The target is a helix-hairpin-helix domain-containing protein from Actinomycetota.

Target sequence: MKKPKKSNQDLDISQAELDRYESLDREWREYGISAPARRALVDAKLYKVSDLRKISQSDLEDLHGMGKSAVARLKVLMNAKKIKFLP

Starting nanobody, numbered sequentially along the chain: QVQLVESGGGLVQAGGSLRLSCTASGRTSSILLMAWFRQAPGKEREFLATVDWDSGSTYYMDSVKGRFTISRDKGKNTVYLQMDSLKPEDTAVYYCTAALDSYPDVSYWGQGTQVTVSS

Folding the sequences together gives this model.
Amino acid sequence: MKKPKKSNQDLDISQAELDRYESLDREWREYGISAPARRALVDAKLYKVSDLRKISQSDLEDLHGMGKSAVARLKVLMNAKKIKFLP
Amino acid sequence: QVQLVESGGGLVQAGGSLRLSCTASGRTSSILLMAWFRQAPGKEREFLATVDWDSGSTYYMDSVKGRFTISRDKGKNTVYLQMDSLKPEDTAVYYCTAALDSYPDVSYWGQGTQVTVSS
């Protein structure tokens, strides 16, 4: 159910749903990942850079809200931590 | 096949400034963004700042926001890091890296450039 009715331009995302994303996306927020991309990552159960080894690059790129800029930033972070996408 | 070469490091007194450069060569048309990291002895590499290659949009970690400025010159395939108000804790080897559009992604890190800030 939606409460409040309107929070951003994407949809009628409830405050409870926004609070849930905020409780799970802290690492992404620290790296400046955009809100749509953070929601995509959380919905895919990816909460930190090390979790990106659980998904292929093509599947990441196909997530709704995942733009090229967000993917590029994630790849830089993965590279620094020596994390690779699934084949 | 992108090669990255960092330069501009050196010894500077606290409060001083340095400007680092990183020049990319090879297949540079696939670059999506460039970024700066640093690594102090005994520490993990620390992400500092990034610039989107086409848009020029930047992002900075809080530790350097307001003191460091990342910029790029697409014509020279070069990213810069202007470092102002330097502190002894900024002493590190500074590295640049690039994210490419190609798959599989290959990470390129140069030898880095040493920055030493004396008190």

All structures and binding effects here are computed, and it would take experiments to confirm them.

## Round 1

What does S55D + A99F + D101E, spanning CDR2 and CDR3, do to the starting nanobody?

Prediction: Computed binding goes down sharply, so the starting design remains the incumbent, the best so far. Its S55 has no lasting target contact, A99 rests against target A72, and D101 forms a salt bridge with target K68. Phenylalanine may be too bulky for alanine's place, but the variant has no reliable pose in which to check.

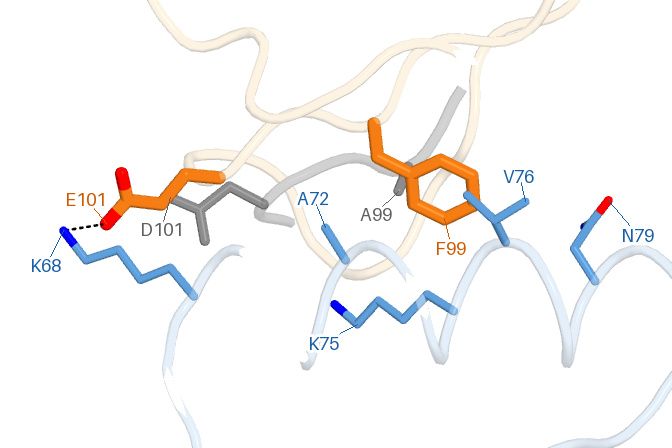
A99F + D101E near target K68, A72 and K75, with old side chains gray, new ones orange and target residues blue. Dashes in these pictures mark polar contacts in a single prediction; some don't hold up in repeat predictions, and the text doesn't count them.

## Round 2

How does the nanobody fare with L33Y in CDR1 + D105V in CDR3?

Prediction: It underperforms badly in silico and cannot be placed with confidence. The incumbent's L33 lies against target A72, R73 and V76, while D105 leans on target K75. A tyrosine ring could crowd that helix face, and valine removes a negative charge near the lysine.

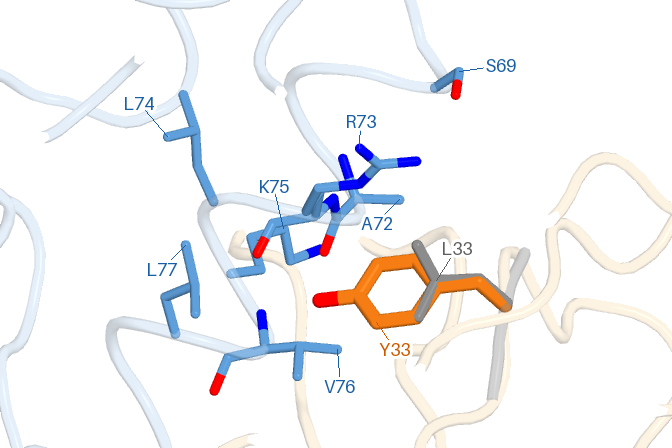
L33Y overlaid on the incumbent's pose, near target A72, R73 and V76.

## Round 3

What follows from L32A + L33A + A99L, which shrinks two CDR1 side chains and enlarges one in CDR3?

Prediction: The modelled interaction gets much weaker, with no dependable pose. All three binder positions meet target A72 in the incumbent. A larger residue at 99 probably cannot replace the nonpolar surface that the CDR1 leucines supply.

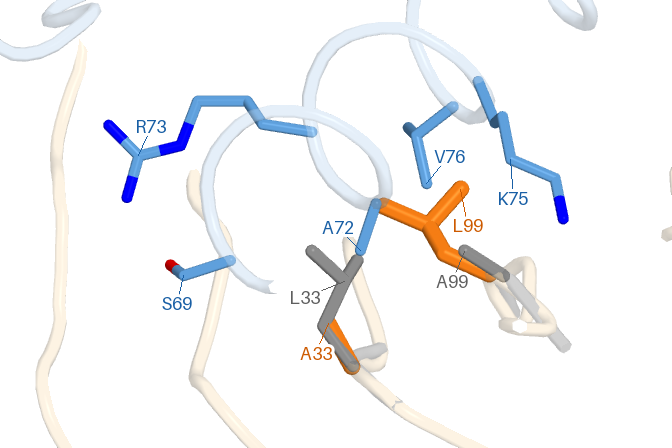
L33A + A99L overlaid on the incumbent's pose, near target A72, R73 and V76.

## Round 4

What is the effect of Y59W in CDR2 + S107A in CDR3?

Prediction: The predicted effect is positive, and this variant becomes the incumbent. Binder W59 gives up tyrosine's hydrogen bond to the target E30 backbone, but still covers target Y31 and G32 and reaches R73. Binder A107 only grazes target N79, where serine sat more firmly, and binder T97 now meets target V76. Added nonpolar contact may explain the gain, though neither change is tested alone.

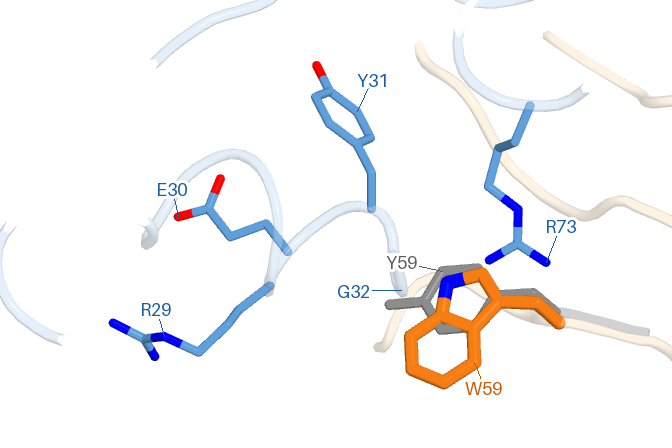
Y59W beside target E30, Y31, G32 and R73.

## Round 5

What happens with W59Y + V106L, which restores the CDR2 tyrosine and lengthens a CDR3 side chain?

Prediction: This design outperforms the incumbent in silico and replaces it, carrying S107A and V106L forward. Binder Y59 regains the hydrogen bond to the target E30 backbone while keeping contact with Y31, G32 and R73. Binder T50 also settles against target R73. Neither valine nor leucine at binder 106 touches the target consistently, so the restored bond is the more visible explanation, though unproven.

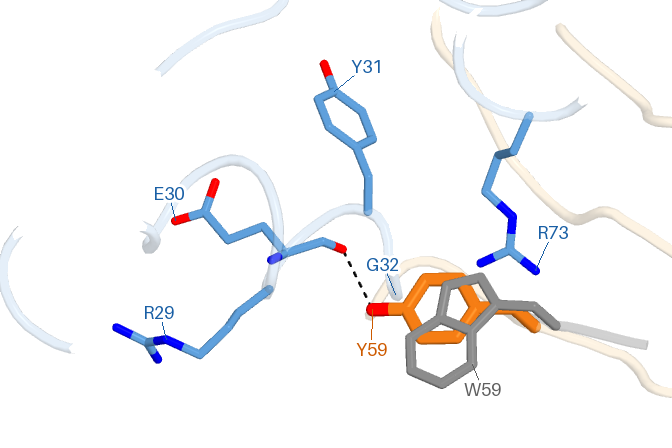
W59Y beside target E30, Y31, G32 and R73.

## Round 6

Where does L32V + D52L + Y59E, across CDR1 and CDR2, take the design?

Prediction: Computed binding drops steeply, and the pose becomes uncertain. Glutamate at binder 59 removes the ring lying on target Y31 and G32 and could put a negative charge near target E30. Valine shortens the side chain facing target A72, and leucine replaces an aspartate that brushes target S69 and R73. Any of these could contribute.

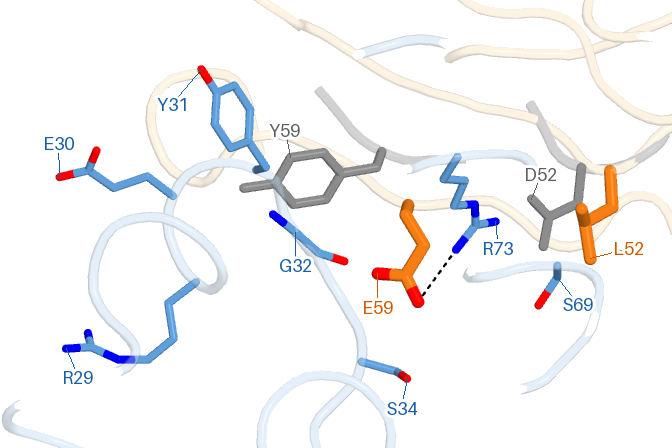
Y59E + D52L near target E30, Y31, S69 and R73.

## Round 7

How does T97K + D105L, both in CDR3, compare with the incumbent?

Prediction: The variant is predicted to bind far more weakly, and no trustworthy pose emerges. Binder T97 sits against target V76, a nonpolar spot that probably suits a long, charged lysine poorly. Binder D105 only skims target Q57 and K75, though losing its charge may also matter.

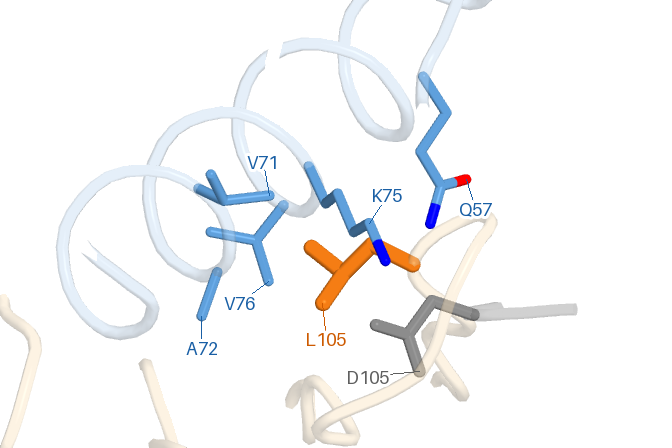
D105L overlaid on the incumbent's pose, near target Q57 and K75.

## Round 8

What comes of L33V + T50I + L100F, one change in each CDR?

Prediction: The modelled interaction gets weaker. Binder V33 keeps target A72 but falls short of R73 and V76, both of which leucine reaches. Binder I50 meets target R73 as threonine does, and F100 stays at the fringe of target K75. The shorter side chain at 33 is the likeliest cause.

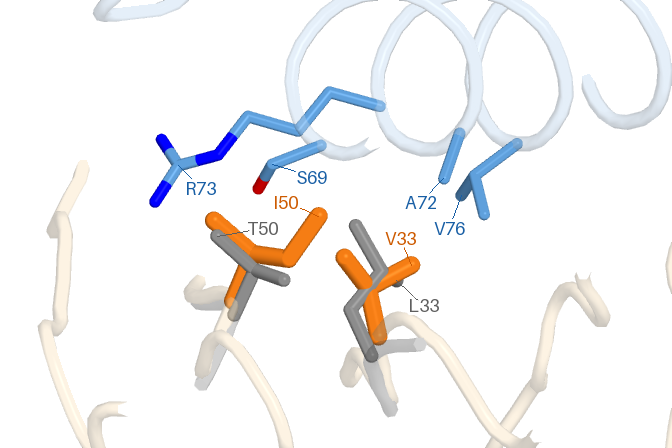
L33V + T50I near target A72, R73 and V76.

## Round 9

What does enlarging side chains in CDR1 and CDR3 with L33F + A107L do?

Prediction: The predicted effect is strongly negative, and the binder's placement is unresolved. In the incumbent, L33 fits against target A72, R73 and V76, and A107 against target V76 and N79. Both spots may be short of room; tyrosine at 33 was also part of a large setback.

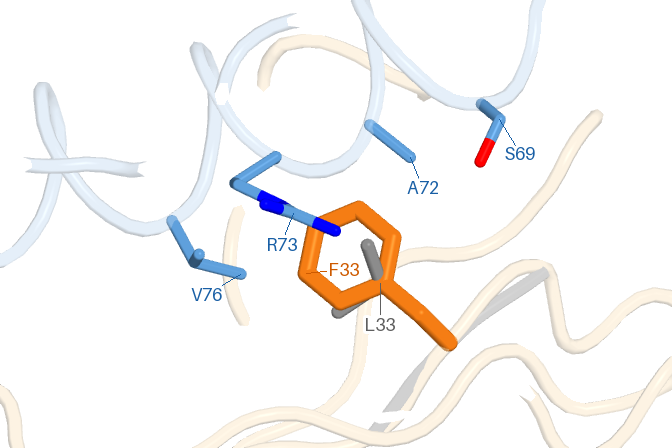
L33F overlaid on the incumbent's pose, near target A72, R73 and V76.

## Round 10

How does the CDR3 pair L100I + A107L perform?

Prediction: It underperforms by a wide margin in silico. Binder L107 still meets target V76 and N79, while I100 loses a faint touch on target K75. Nearby, binder T97 leaves target V76, and binder W109 loses its hydrogen bond to target N79. A new salt bridge from binder D52 to target R73 does not compensate. The larger residue at 107 may be prying its neighbours off the helix.

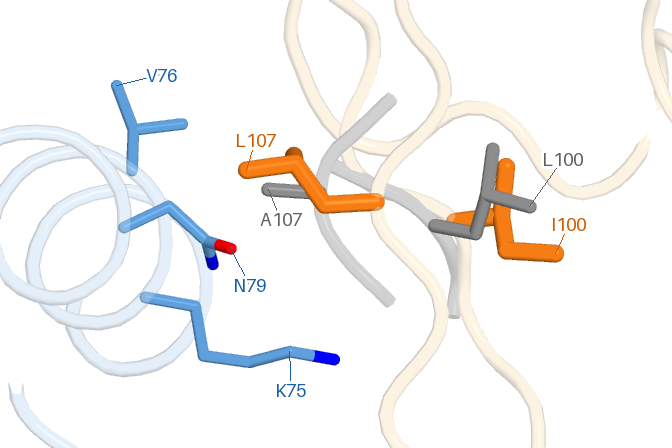
A107L + L100I near target K75, V76 and N79.

## Round 11

What results from L33V in CDR1 + Y59L in CDR2?

Prediction: Computed binding goes down a long way. Binder V33 again reaches only target A72. Binder L59 keeps target Y31 and G32 but loses R73 and the hydrogen bond to the E30 backbone. Both changes withdraw from target R73, which may compound the cost.

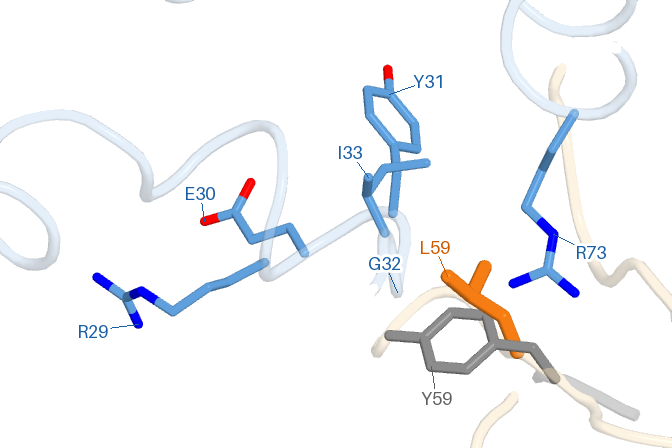
Y59L beside target E30, Y31, G32 and R73.

## Round 12

How does the design respond to Y59K + D101E + D105N in CDR2 and CDR3?

Prediction: The modelled interaction becomes far weaker, without a credible pose. Lysine at binder 59 would replace a flat ring with a positive charge near target R73. Glutamate lengthens the binder's salt-bridge partner for target K68, and asparagine removes a charge near target K75. Their separate effects cannot be told apart.

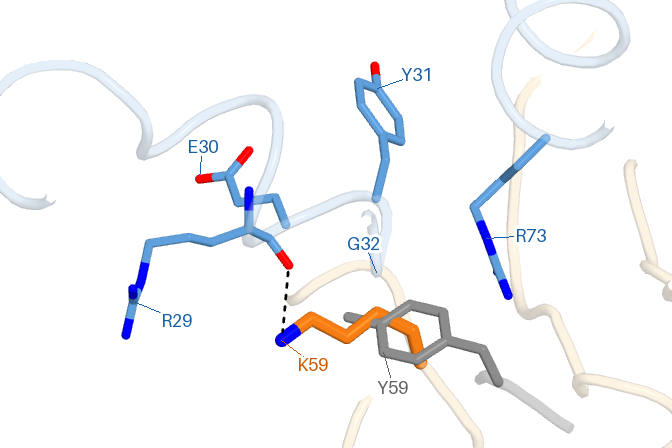
Y59K beside target E30, Y31, G32 and R73.

## Round 13

What is the outcome of D52V in CDR2 + A98F in CDR3?

Prediction: Much weaker binding is predicted. Binder V52 still brushes target S69 but no longer R73, and F98 hardly touches target V76, just like alanine. Binder T50 and T97 lose their contacts with target R73 and V76, respectively. Positions at the margin can apparently disturb the packing of their neighbours.

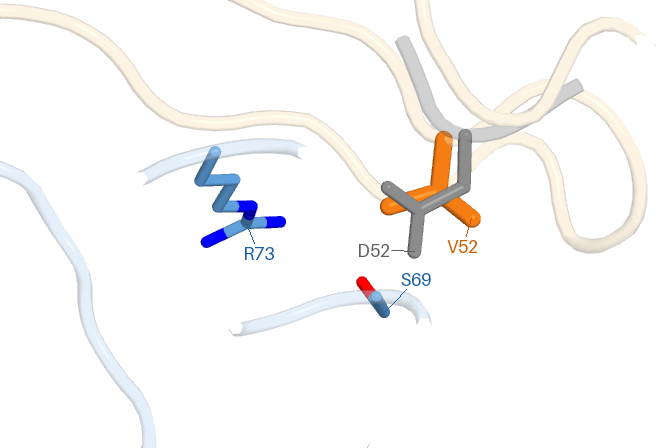
D52V beside target S69 and R73.

## Round 14

What do the tyrosine replacements Y59F + Y103K, in CDR2 and CDR3, bring?

Prediction: The variant underperforms in silico. Binder F59 retains target Y31, G32 and R73, but has no hydroxyl to bond with the E30 backbone. Binder K103 loses a light touch on target Q57, and binder T50 slips off target R73. The decline is milder than with any non-aromatic residue at 59, which suggests the ring matters, although the accompanying changes differ.

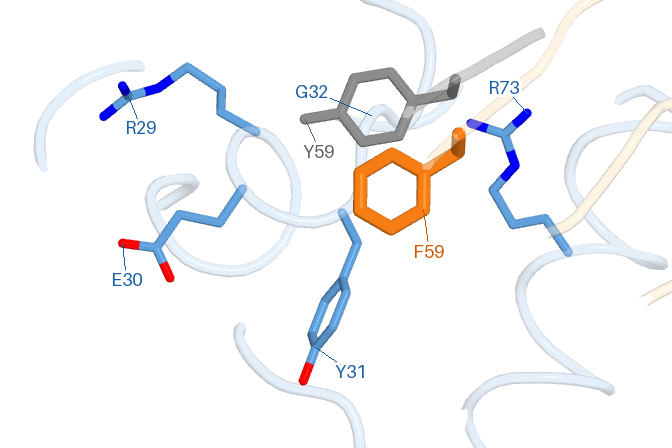
Y59F beside target E30, Y31, G32 and R73.

## Round 15

Which way does Y59Q in CDR2 + D101P in CDR3 move the design?

Prediction: Computed binding falls heavily, and the pose is undetermined. Glutamine at binder 59 can form hydrogen bonds but offers no ring to target Y31 and G32. Proline at binder 101 cannot form the salt bridge to target K68 and may reshape the loop.

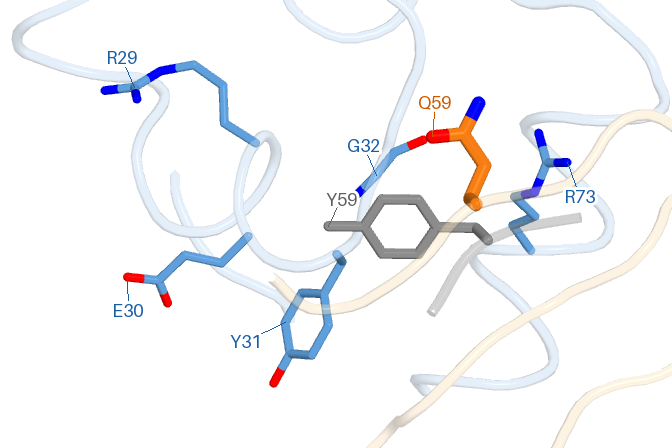
Y59Q beside target E30, Y31, G32 and R73.

## Round 16

How does L33M + D101T + Y103L, in CDR1 and CDR3, turn out?

Prediction: The predicted effect is large and negative. Binder M33 holds target A72 and V76 but lets go of R73. Binder T101 loses the salt bridge to target K68, L103 has no stable contact, and W109 loses its hydrogen bond to target N79. These losses seem to outweigh new packing by binder A35 and F47 on target V76.

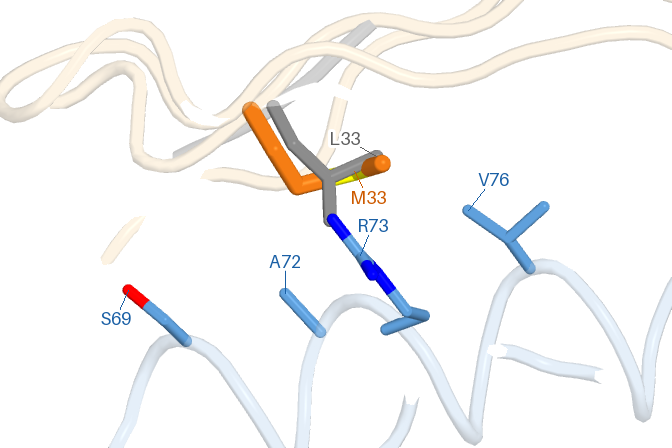
L33M beside target A72, R73 and V76.

## Round 17

How does L32R + L33I + Y103S, in CDR1 and CDR3, turn out?

Prediction: The variant is predicted to bind far more tightly and becomes the incumbent. Binder I33 preserves contact with target A72, R73 and V76. Binder R32 stretches past target A72 to S69 and K68, despite sharing that lysine's positive charge. Where binder Y103 only grazed target Q57, S103 makes backbone hydrogen bonds with target Q57 and K75, and binder L106 gains target M78.

The smaller serine may let CDR3 settle closer, but no change is isolated. The gain comes even though binder D101 loses its salt bridge to target K68 and binder W109 loses packing against target N79.

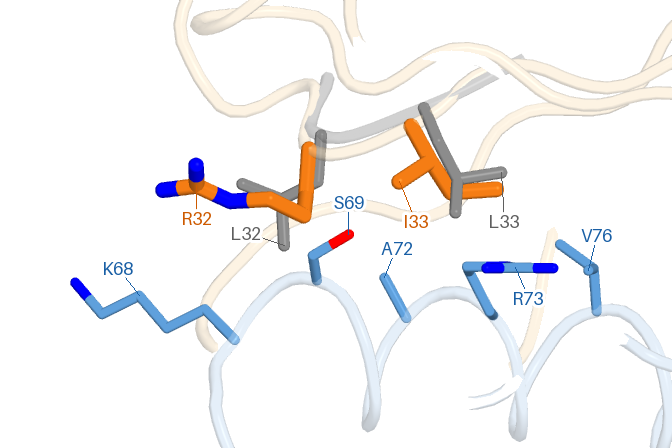
L33I + L32R near target K68, S69, A72, R73 and V76.

## Round 18

What does A99R + L106V + A107K, all in CDR3, do?

Prediction: The modelled interaction weakens greatly, leaving no convincing pose. The incumbent's A99 and A107 sit against target A72 and against V76 and N79, respectively, where long, positive side chains probably fit poorly. Valine would also shorten L106, which now lies against target K75, M78, N79 and F85.

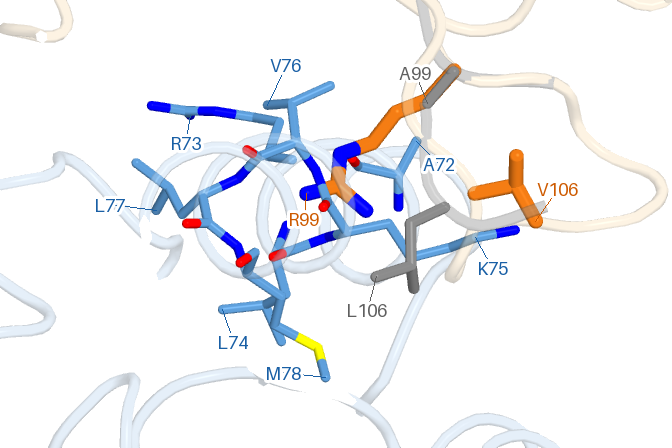
L106V + A99R overlaid on the incumbent's pose, near target A72, K75 and M78.

## What the target wants

The best design overall comes from round 17 and carries L32R + L33I + Y103S + V106L + S107A. Its interface is modelled with confidence, and it is predicted to bind far more tightly than the start.

Final sequence: QVQLVESGGGLVQAGGSLRLSCTASGRTSSIRIMAWFRQAPGKEREFLATVDWDSGSTYYMDSVKGRFTISRDKGKNTVYLQMDSLKPEDTAVYYCTAALDSSPDLAYWGQGTQVTVSS

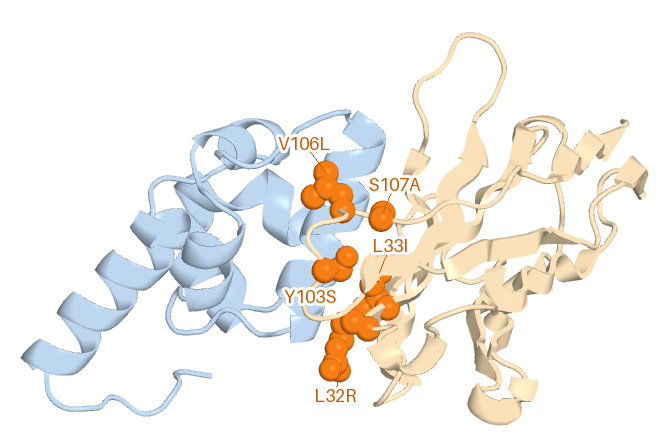
The final complex, with the target pale blue, the binder pale orange and side chains that differ from the start as orange spheres.

The predictions favor close, largely nonpolar packing along the target helix from A72 to A80. Binder 33 does best as leucine or isoleucine, spanning target A72, R73 and V76. Alanines at binder 99 and 107, threonines at 50 and 97, and framework F37, F47 and W109 complete that surface.

At binder 59 they favor an aromatic ring over target Y31 and G32, preferably tyrosine, which also bonds to the E30 backbone. In CDR3 they favor serine at 103 for backbone hydrogen bonds and leucine at 106 toward target M78 and F85. These accompany arginine at binder 32, and the salt bridge to target K68 appears dispensable in that setting.

Since the changes always come in groups, the cautions are inferences too. The predictions argue against shortened or aromatic side chains at binder 33, non-aromatic residues at 59, and bulk or positive charge at 97, 99 and 107.